The target was the replication protein A 70 kDa DNA-binding subunit B/D first OB fold domain-containing protein from Triticum.

Target sequence: MNFHRVQMEHIYHNCWIIQARVMWKAHIKENGMGNLYLQCILLDRHGTKMEAIAYNSQAIRFNSVLETGRTYDFNRVGFNPTEMPDGHFWYLAMDFVTTLSSTTEVRCRCNK

Starting minibinder: SIAERVRRYLGRYLEFLERSGGLDPEEREYKIAAFENQLEFLYMAYLVERYGMDDPEARERVFAEFRAFRARLRERREEILERLRRRAQ

Predicted complex (target, then binder):
């Protein structure tokens, strides 16, 4: 799946495969509802950036696995629509985030 | 407006729930978490815009209405998910 092709029909499946470099990884935060979350910015093979998000136990798992600057194959990702009222990632030009779940598999593609 | 964004996003969420029967339940839960996190953020922003947070009465009303919203959202979600579970049999 290429990030620029993501549309609303894609949110109904979690079968998507992406290859992306982790451009930035936030520290784990807690929202006002008590959920932990990890935010990343991914750059796909076509040069399109998208936010990725993981919650709770998956925030902890992906924080330990993902390294900024490395490229991974992500298997079984999802997509969710987003509203960004403060425009935190407005430069992404995307109305979606990549969702990382307990079924998402990640493999480092190369160390360089 | 924030109210329009809330209504639009809530509509998208409820439609997602109704049409999510083909997802693995565990995978669906992570998507639900993402939808509800965003929706709760928007609804809190709506309440703060409407009532403000400057005095104790305003703050109490904001939090009371936020809790009521979360309760209604939970009820609606569980109703839809129960229907999906029945259809999957």
């Amino acid at each position: 799946m290429n990030f620029h092709r993501v549309q609303m029909e894609h949110i109904y499946h979690n079968c998507w495969i992406i290859q992306a470099r982790v451009m930035w990884k936030a520290h784990i935060k807690e929202n006002g509802m008590g959920n932990l979350y990890l935010q990343c910015i991914l750059l796909d093979r076509h040069g399109t950036k998208m936010e990725a998000i993981a919650y709770n136990s998956q925030a902890i798992r992906f924080n330990s696995v993902l390294e900024t600057g490395r490229t991974y194959d992500f298997n079984r990702v999802g997509f969710n629509p987003t509203e960004m009222p403060d425009g935190h990632f407005w430069y992404l030009a995307m109305d979606f985030v990549t969702t990382l779940s307990s079924t998402t598999e990640v493999r480092c593609r190369c160390n360089k | 407006s924030i109210a329009e964004r809330v209504r639009r996003y809530l509509g998208r969420y409820l439609e997602f729930l109704e049409r999510s029967g083909g997802l693995d339940p565990e995978e669906r839960e992570y998507k639900i978490a993402a939808f509800e996190n965003q929706l709760e953020f928007l609804y809190m922003a709506y309440l703060v815009e409407r009532y403000g947070m400057d005095d104790p009465e305003a703050r109490e009303r904001v939090f009371a209405e936020f809790r009521a919203f979360r309760a209604r959202l939970r009820e609606r979600r569980e109703e839809i998910l129960e229907r999906l579970r029945r259809r999957a049999q």

All structures and outcomes here were computed rather than measured, and real binding may differ.

## Trial 1: positions 27 and 33

In the binder's second helix, glutamate 27 was changed to aspartate and alanine 33 to leucine. Glu27 had touched the target's Asn14, Arg76 and Thr103, and Ala33 its Tyr55. The pair greatly strengthened predicted binding and became the running best. Asp27 kept the Arg76 salt bridge and added a hydrogen bond to target Ser101, while leucine probably covered Tyr55 better. Either could explain the gain.

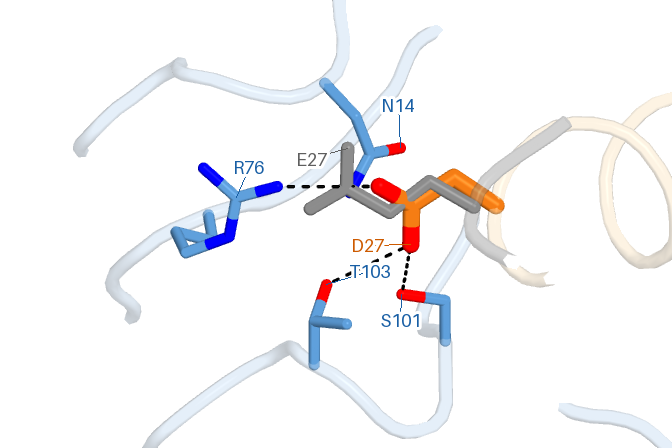
Glutamate 27 (gray) to aspartate (orange), with target Asn14, Arg76, Ser101 and Thr103 in blue. Each close-up shows one of several predicted models, with close polar atoms joined by dashes; some don't hold up in repeat predictions, and the text doesn't count them.

## Trial 2: positions 33 and 38

Leucine 33 went to asparagine and glutamine 38 to glycine, replacing side chains that rested on target Tyr55 and Thr82, respectively. Predicted affinity declined sharply. Asn33 found no stable partner, and Gly38 hardly reached the target. Lost packing was a likely cause, and glycine may also have loosened the helix.

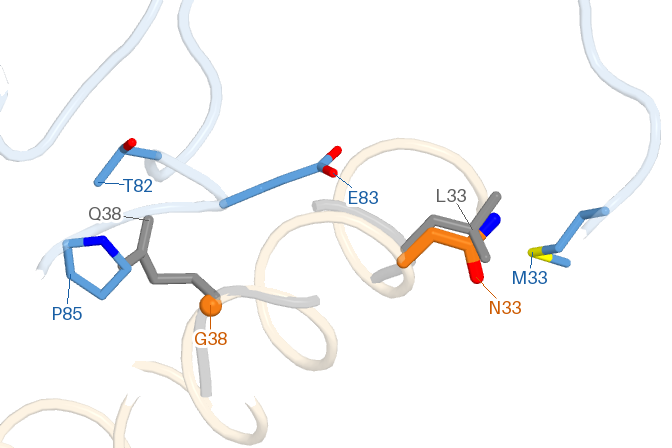
Glutamine 38 to glycine and leucine 33 to asparagine near target Met33, Thr82 and Glu83, with the old binder overlaid on the new pose.

## Trial 3: positions 9 and 37

The changes were tyrosine 9 to phenylalanine, in the first helix, and asparagine 37 to histidine, in the second. Tyr9 had hydrogen-bonded to the target's Pro81 backbone, and Asn37 to its Asn31. Carrying both, the binder was predicted to bind better than the running best and replaced it. Phe9 kept its packing without the hydrogen bond. His37 lay against target Asn31, Tyr37 and Tyr55 and hydrogen-bonded to Tyr55, a plausible source of the gain, though it was never tested alone.

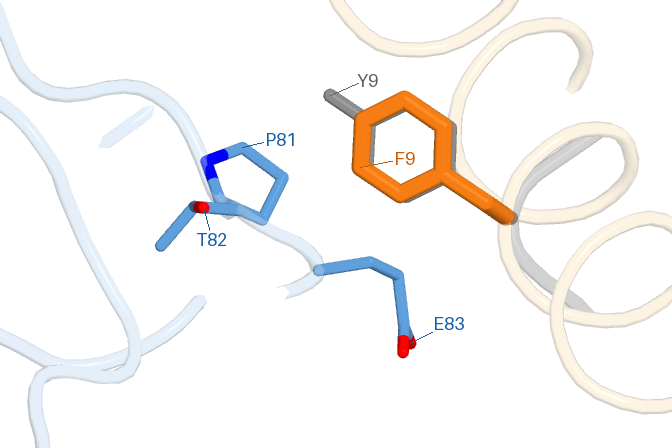
Tyrosine 9 to phenylalanine beside target Pro81, Thr82 and Glu83.

## Trial 4: position 31

Lysine 31, in the second helix, was changed to histidine. It had hydrogen-bonded to the target backbone at Ile11, His13 and Phe79. The modeled complex was stabilized, and the change was kept. His31 retained the Phe79 bond, added side-chain bonds to target Asn14 and Asn80, and settled against Gly78. A compact polar ring probably fitted this site better than a flexible chain.

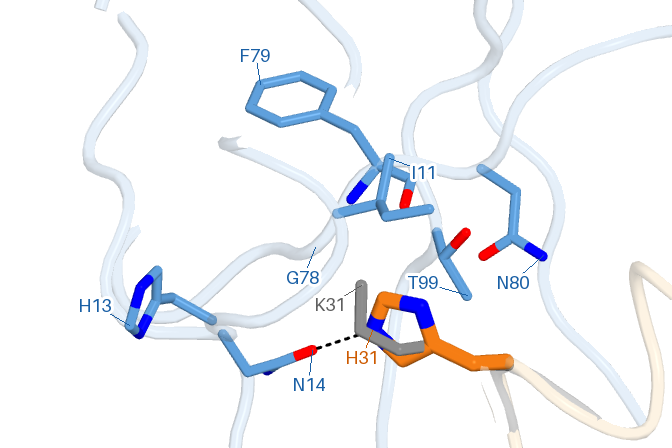
Lysine 31 to histidine among target Asn14, Gly78, Phe79 and Asn80.

## Trial 5: positions 9 and 38

Phenylalanine 9 went to methionine and glutamine 38 to asparagine. Phe9 had touched target Pro81 and Glu83, while Gln38 by now bonded to their backbones and reached Met84, Phe89 and Trp90. The model left affinity about where it was, and neither change was kept. Met9 covered similar ground, and Asn38 bonded to target Thr82 and the Glu83 backbone. New packing nearby may have offset its shorter reach.

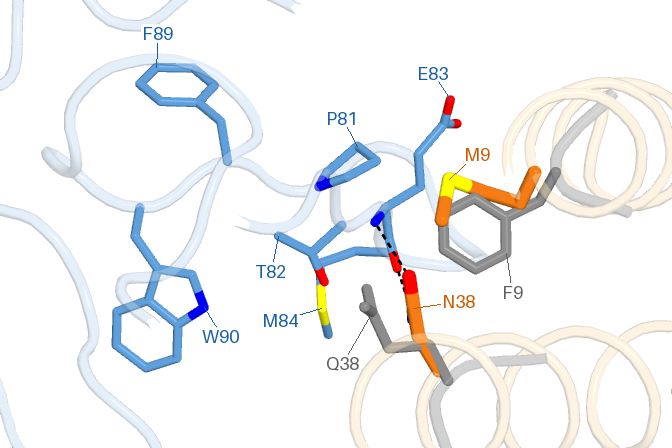
Glutamine 38 to asparagine and phenylalanine 9 to methionine, with target Pro81, Thr82, Glu83 and Trp90.

## Trial 6: positions 33 and 38

Leucine 33, on target Tyr55, became methionine, and glutamine 38, bonded to target Pro81, Glu83 and Trp90, became arginine. Together they hindered predicted binding. Met33 still met Tyr55, but Arg38 kept only the Glu83 backbone bond and lay against target Pro85. Arginine may have been too long for glutamine's niche.

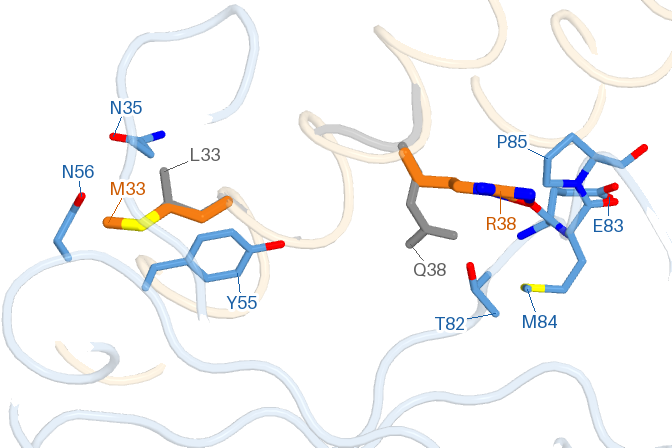
Glutamine 38 to arginine and leucine 33 to methionine, with target Tyr55, Glu83 and Pro85.

## Trial 7: position 42

Leucine 42, a second-helix residue touching target Met84, was changed to tryptophan. This weakened predicted binding. Trp42 sat on target Glu83 and Pro85 instead, and binder His37 lost target Phe89, suggesting that the bulky ring disturbed the surrounding fit.

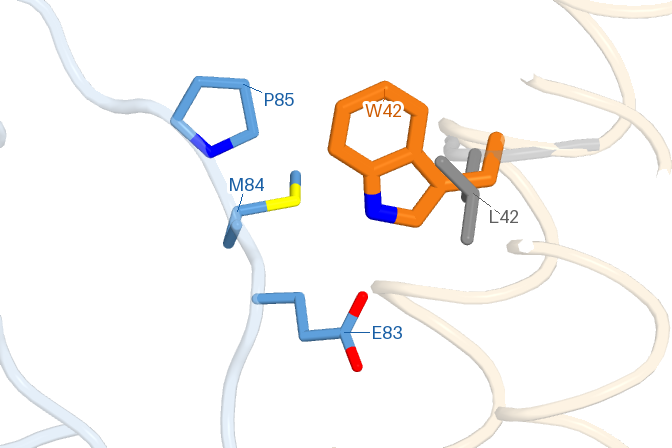
Leucine 42 to tryptophan beside target Glu83, Met84 and Pro85.

## Trial 8: positions 19 and 70

Arginine 19 went to glutamine in the first helix, and arginine 70 to serine in the third. Arg19 had packed against and hydrogen-bonded to target Tyr12, whereas Arg70 only grazed target Gly32 and Met33. Computed affinity fell steeply. Gln19 kept the packing but lost the bond, a possible cause, although removing two positive charges could also have mattered.

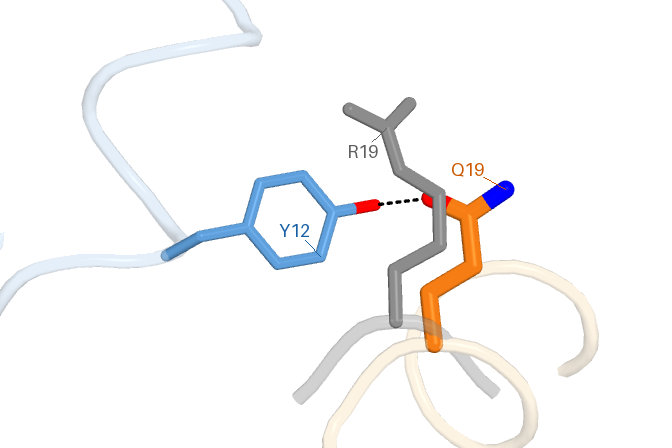
Arginine 19 to glutamine beside target Tyr12.

## Trial 9: positions 9 and 30

Phenylalanine 9, on target Pro81 and Glu83, returned to tyrosine. Tyrosine 30, which spanned target Tyr55, Gln58, Ser101 and Ser102, became serine. The variant was expected to bind like the running best, which stayed in place. Tyr9 and Ser30 bonded to the target backbone at Pro81 and Leu100, respectively, perhaps compensating for lost ring packing at position 30.

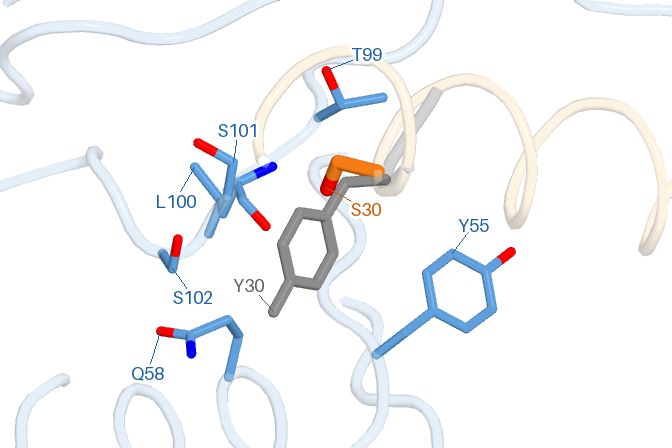
Tyrosine 30 to serine, with target Tyr55, Gln58, Leu100 and Ser101.

## Trial 10: position 23

Leucine 23 was changed to methionine in the binder loop that lay against target Tyr12, His13 and Asn14. The modeled complex was essentially unaffected, and leucine stayed. Met23 lost Asn14 but held the other two, so a similar hydrophobic side chain apparently sufficed.

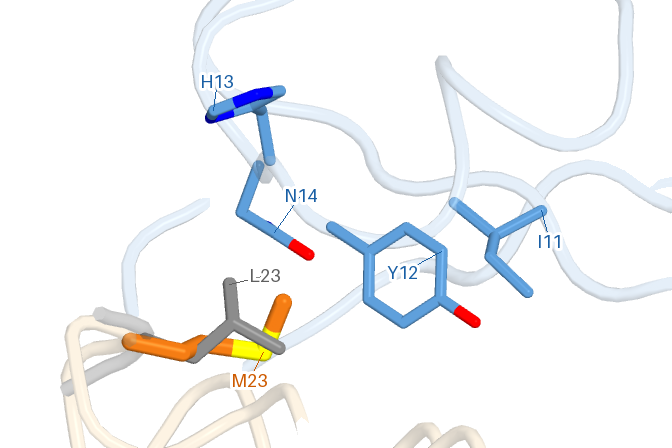
Leucine 23 to methionine beside target Tyr12, His13 and Asn14.

## Trial 11: position 8

Arginine 8, which formed a salt bridge from the first helix to target Glu83, was changed to histidine. The model put affinity lower than before. His8 scarcely reached Glu83, probably because a shorter, mostly neutral side chain could not sustain the charge pair.

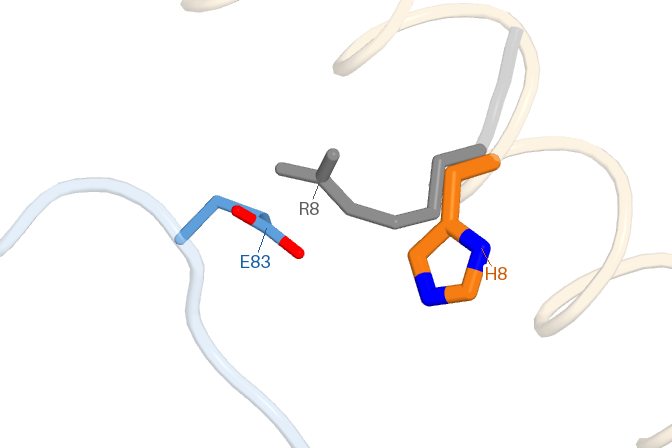
Arginine 8 to histidine near target Glu83.

## Trial 12: positions 33 and 40

Leucine 33, on target Tyr55, reverted to alanine, and glutamate 40, on target Met33, became lysine. The combination hurt predicted binding. Both contacts survived, and Lys40 added a bond to the target's Asn31 backbone, but binder Gln38 lost its bonds to target Pro81 and Trp90. Thinner packing or the charge reversal could have been responsible.

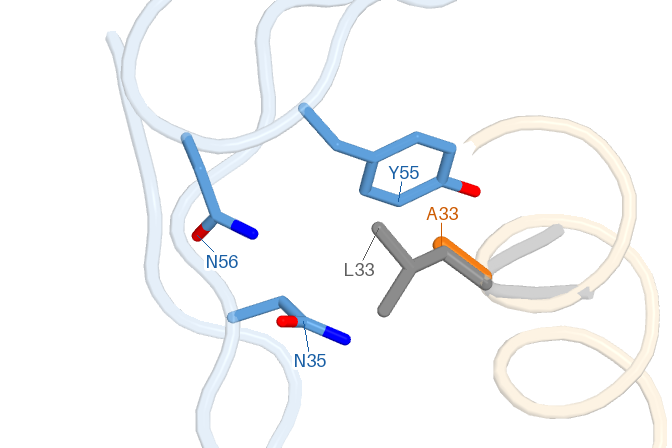
Leucine 33 to alanine near target Asn35, Tyr55 and Asn56.

## Trial 13: positions 35 and 40

In the second helix, phenylalanine 35 went to leucine and glutamate 40 to asparagine. Phe35 had rested on the target's Asn80 and Pro81, and Glu40 on its Met33. The changes weakened modeled binding. Leu35 kept both partners, while Asn40 only brushed Met33. The smaller side chains or the lost charge may have contributed.

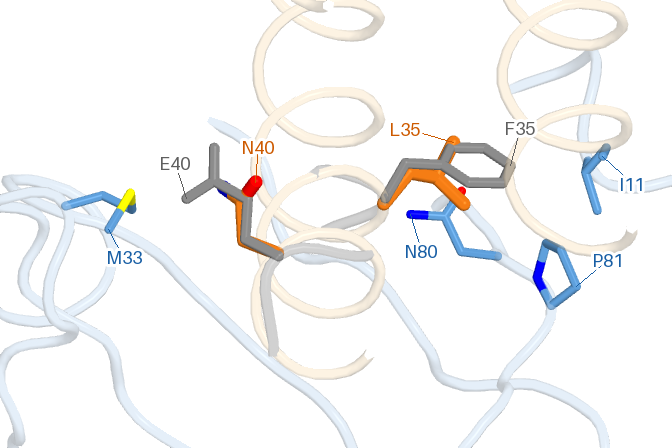
Phenylalanine 35 to leucine and glutamate 40 to asparagine, with target Met33, Asn80 and Pro81.

## Trial 14: positions 12 and 42

Arginine 12, which skimmed target Met8 and Pro81 from the first helix, became lysine, and leucine 42, on target Met84, became isoleucine. Predicted affinity held steady, and neither was adopted. Lys12 made fuller contact with the same partners, and Ile42 kept Met84 and added target Glu83. Both changes preserved the original chemistry, which probably explained the tolerance.

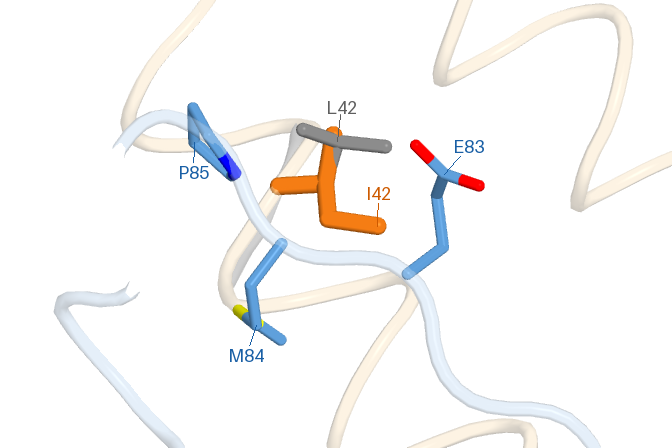
Leucine 42 to isoleucine beside target Glu83, Met84 and Pro85.

## Trial 15: positions 15 and 16

In the first helix, glutamate 15 went to arginine and phenylalanine 16 to histidine. Glu15 had hardly met target Tyr12, while Phe16 covered both it and Ile11. This binder was predicted to bind far worse than the running best. Arg15 made no lasting contact, and His16 lost Tyr12. A polar ring likely suited this hydrophobic patch poorly, though the changes were not separated.

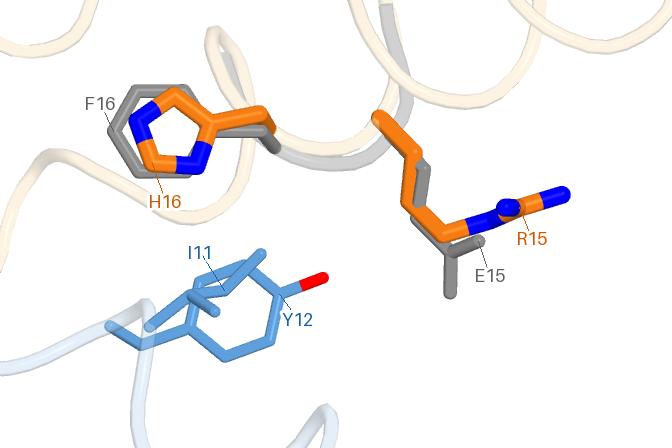
Phenylalanine 16 to histidine and glutamate 15 to arginine, with target Ile11 and Tyr12.

## Trial 16: positions 41 and 42

Phenylalanine 41 was changed to methionine and leucine 42 to aspartate. Both had touched target Met84, with Phe41 also reaching His88 and Phe89. The modeled complex was strongly destabilized. The binder could not be placed reliably, so no new contacts explained the result. Losing a ring and putting a charge against a hydrophobic surface were both plausible causes.

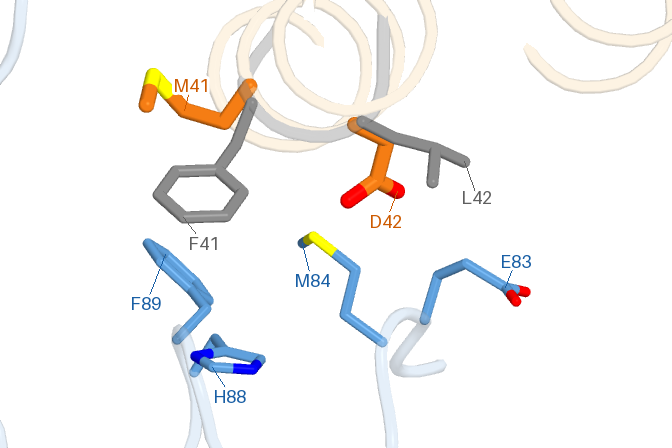
Leucine 42 to aspartate and phenylalanine 41 to methionine, overlaid on the earlier pose near target Met84, His88 and Phe89.

## Trial 17: positions 35 and 40

Phenylalanine 35, on target Asn80 and Pro81, again became leucine, while glutamate 40, on target Met33, became aspartate. The model suggested little difference in affinity, and the running best stood. Leu35 kept its partners, and Asp40 only grazed Met33. Since this variant differed from trial 13 only by aspartate in place of asparagine, negative charge at position 40 appeared to matter.

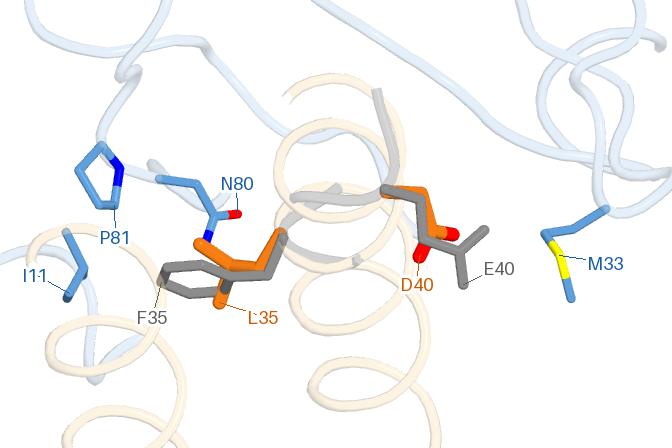
Phenylalanine 35 to leucine and glutamate 40 to aspartate, with target Met33, Asn80 and Pro81.

## Trial 18: position 40

Glutamate 40, against target Met33, was changed to glutamine. This hindered predicted binding. Gln40 still lay on Met33, so its contacts did not explain the loss. The result again pointed to charge, although no salt bridge from Glu40 to the target was seen.

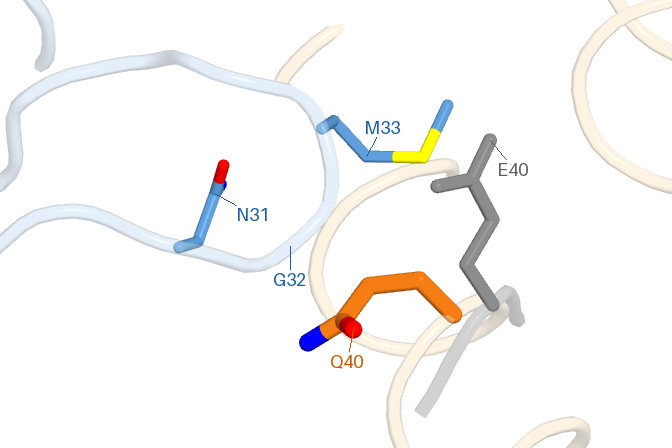
Glutamate 40 to glutamine near target Asn31, Gly32 and Met33.

## The final design

The overall best came from trial 4, with far better predicted binding than the start. It carried tyrosine 9 to phenylalanine, glutamate 27 to aspartate, lysine 31 to histidine, alanine 33 to leucine and asparagine 37 to histidine.

Final sequence: SIAERVRRFLGRYLEFLERSGGLDPEDREYHILAFEHQLEFLYMAYLVERYGMDDPEARERVFAEFRAFRARLRERREEILERLRRRAQ

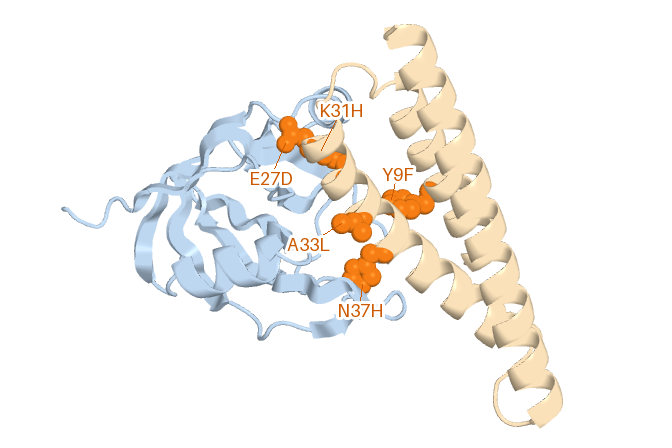
The final complex, with the target pale blue, the binder pale orange and the changed side chains as orange spheres.

The predictions favored an interface carried mainly by the binder's second helix. Its polar anchors were Asp27 near target Ser101 and Thr103, His31 at target Asn14 and Asn80, and an amide at position 38 bonding to the target backbone. Leu33 and His37 covered target Tyr55, while Phe41 and a medium-sized hydrophobic residue at 42 met target Met84. Position 40 did best when acidic. From the first helix, the predictions favored Arg8 against target Glu83, with Phe16 and Arg19 around target Tyr12.

Single changes argued against histidine at 8, glutamine at 40 and tryptophan at 42. Paired changes argued less directly against a polar ring at 16, a shorter residue at 19, alanine or asparagine at 33, glycine or arginine at 38, and charge at 42. Positions 9, 12, 23, 30 and 35 appeared more forgiving.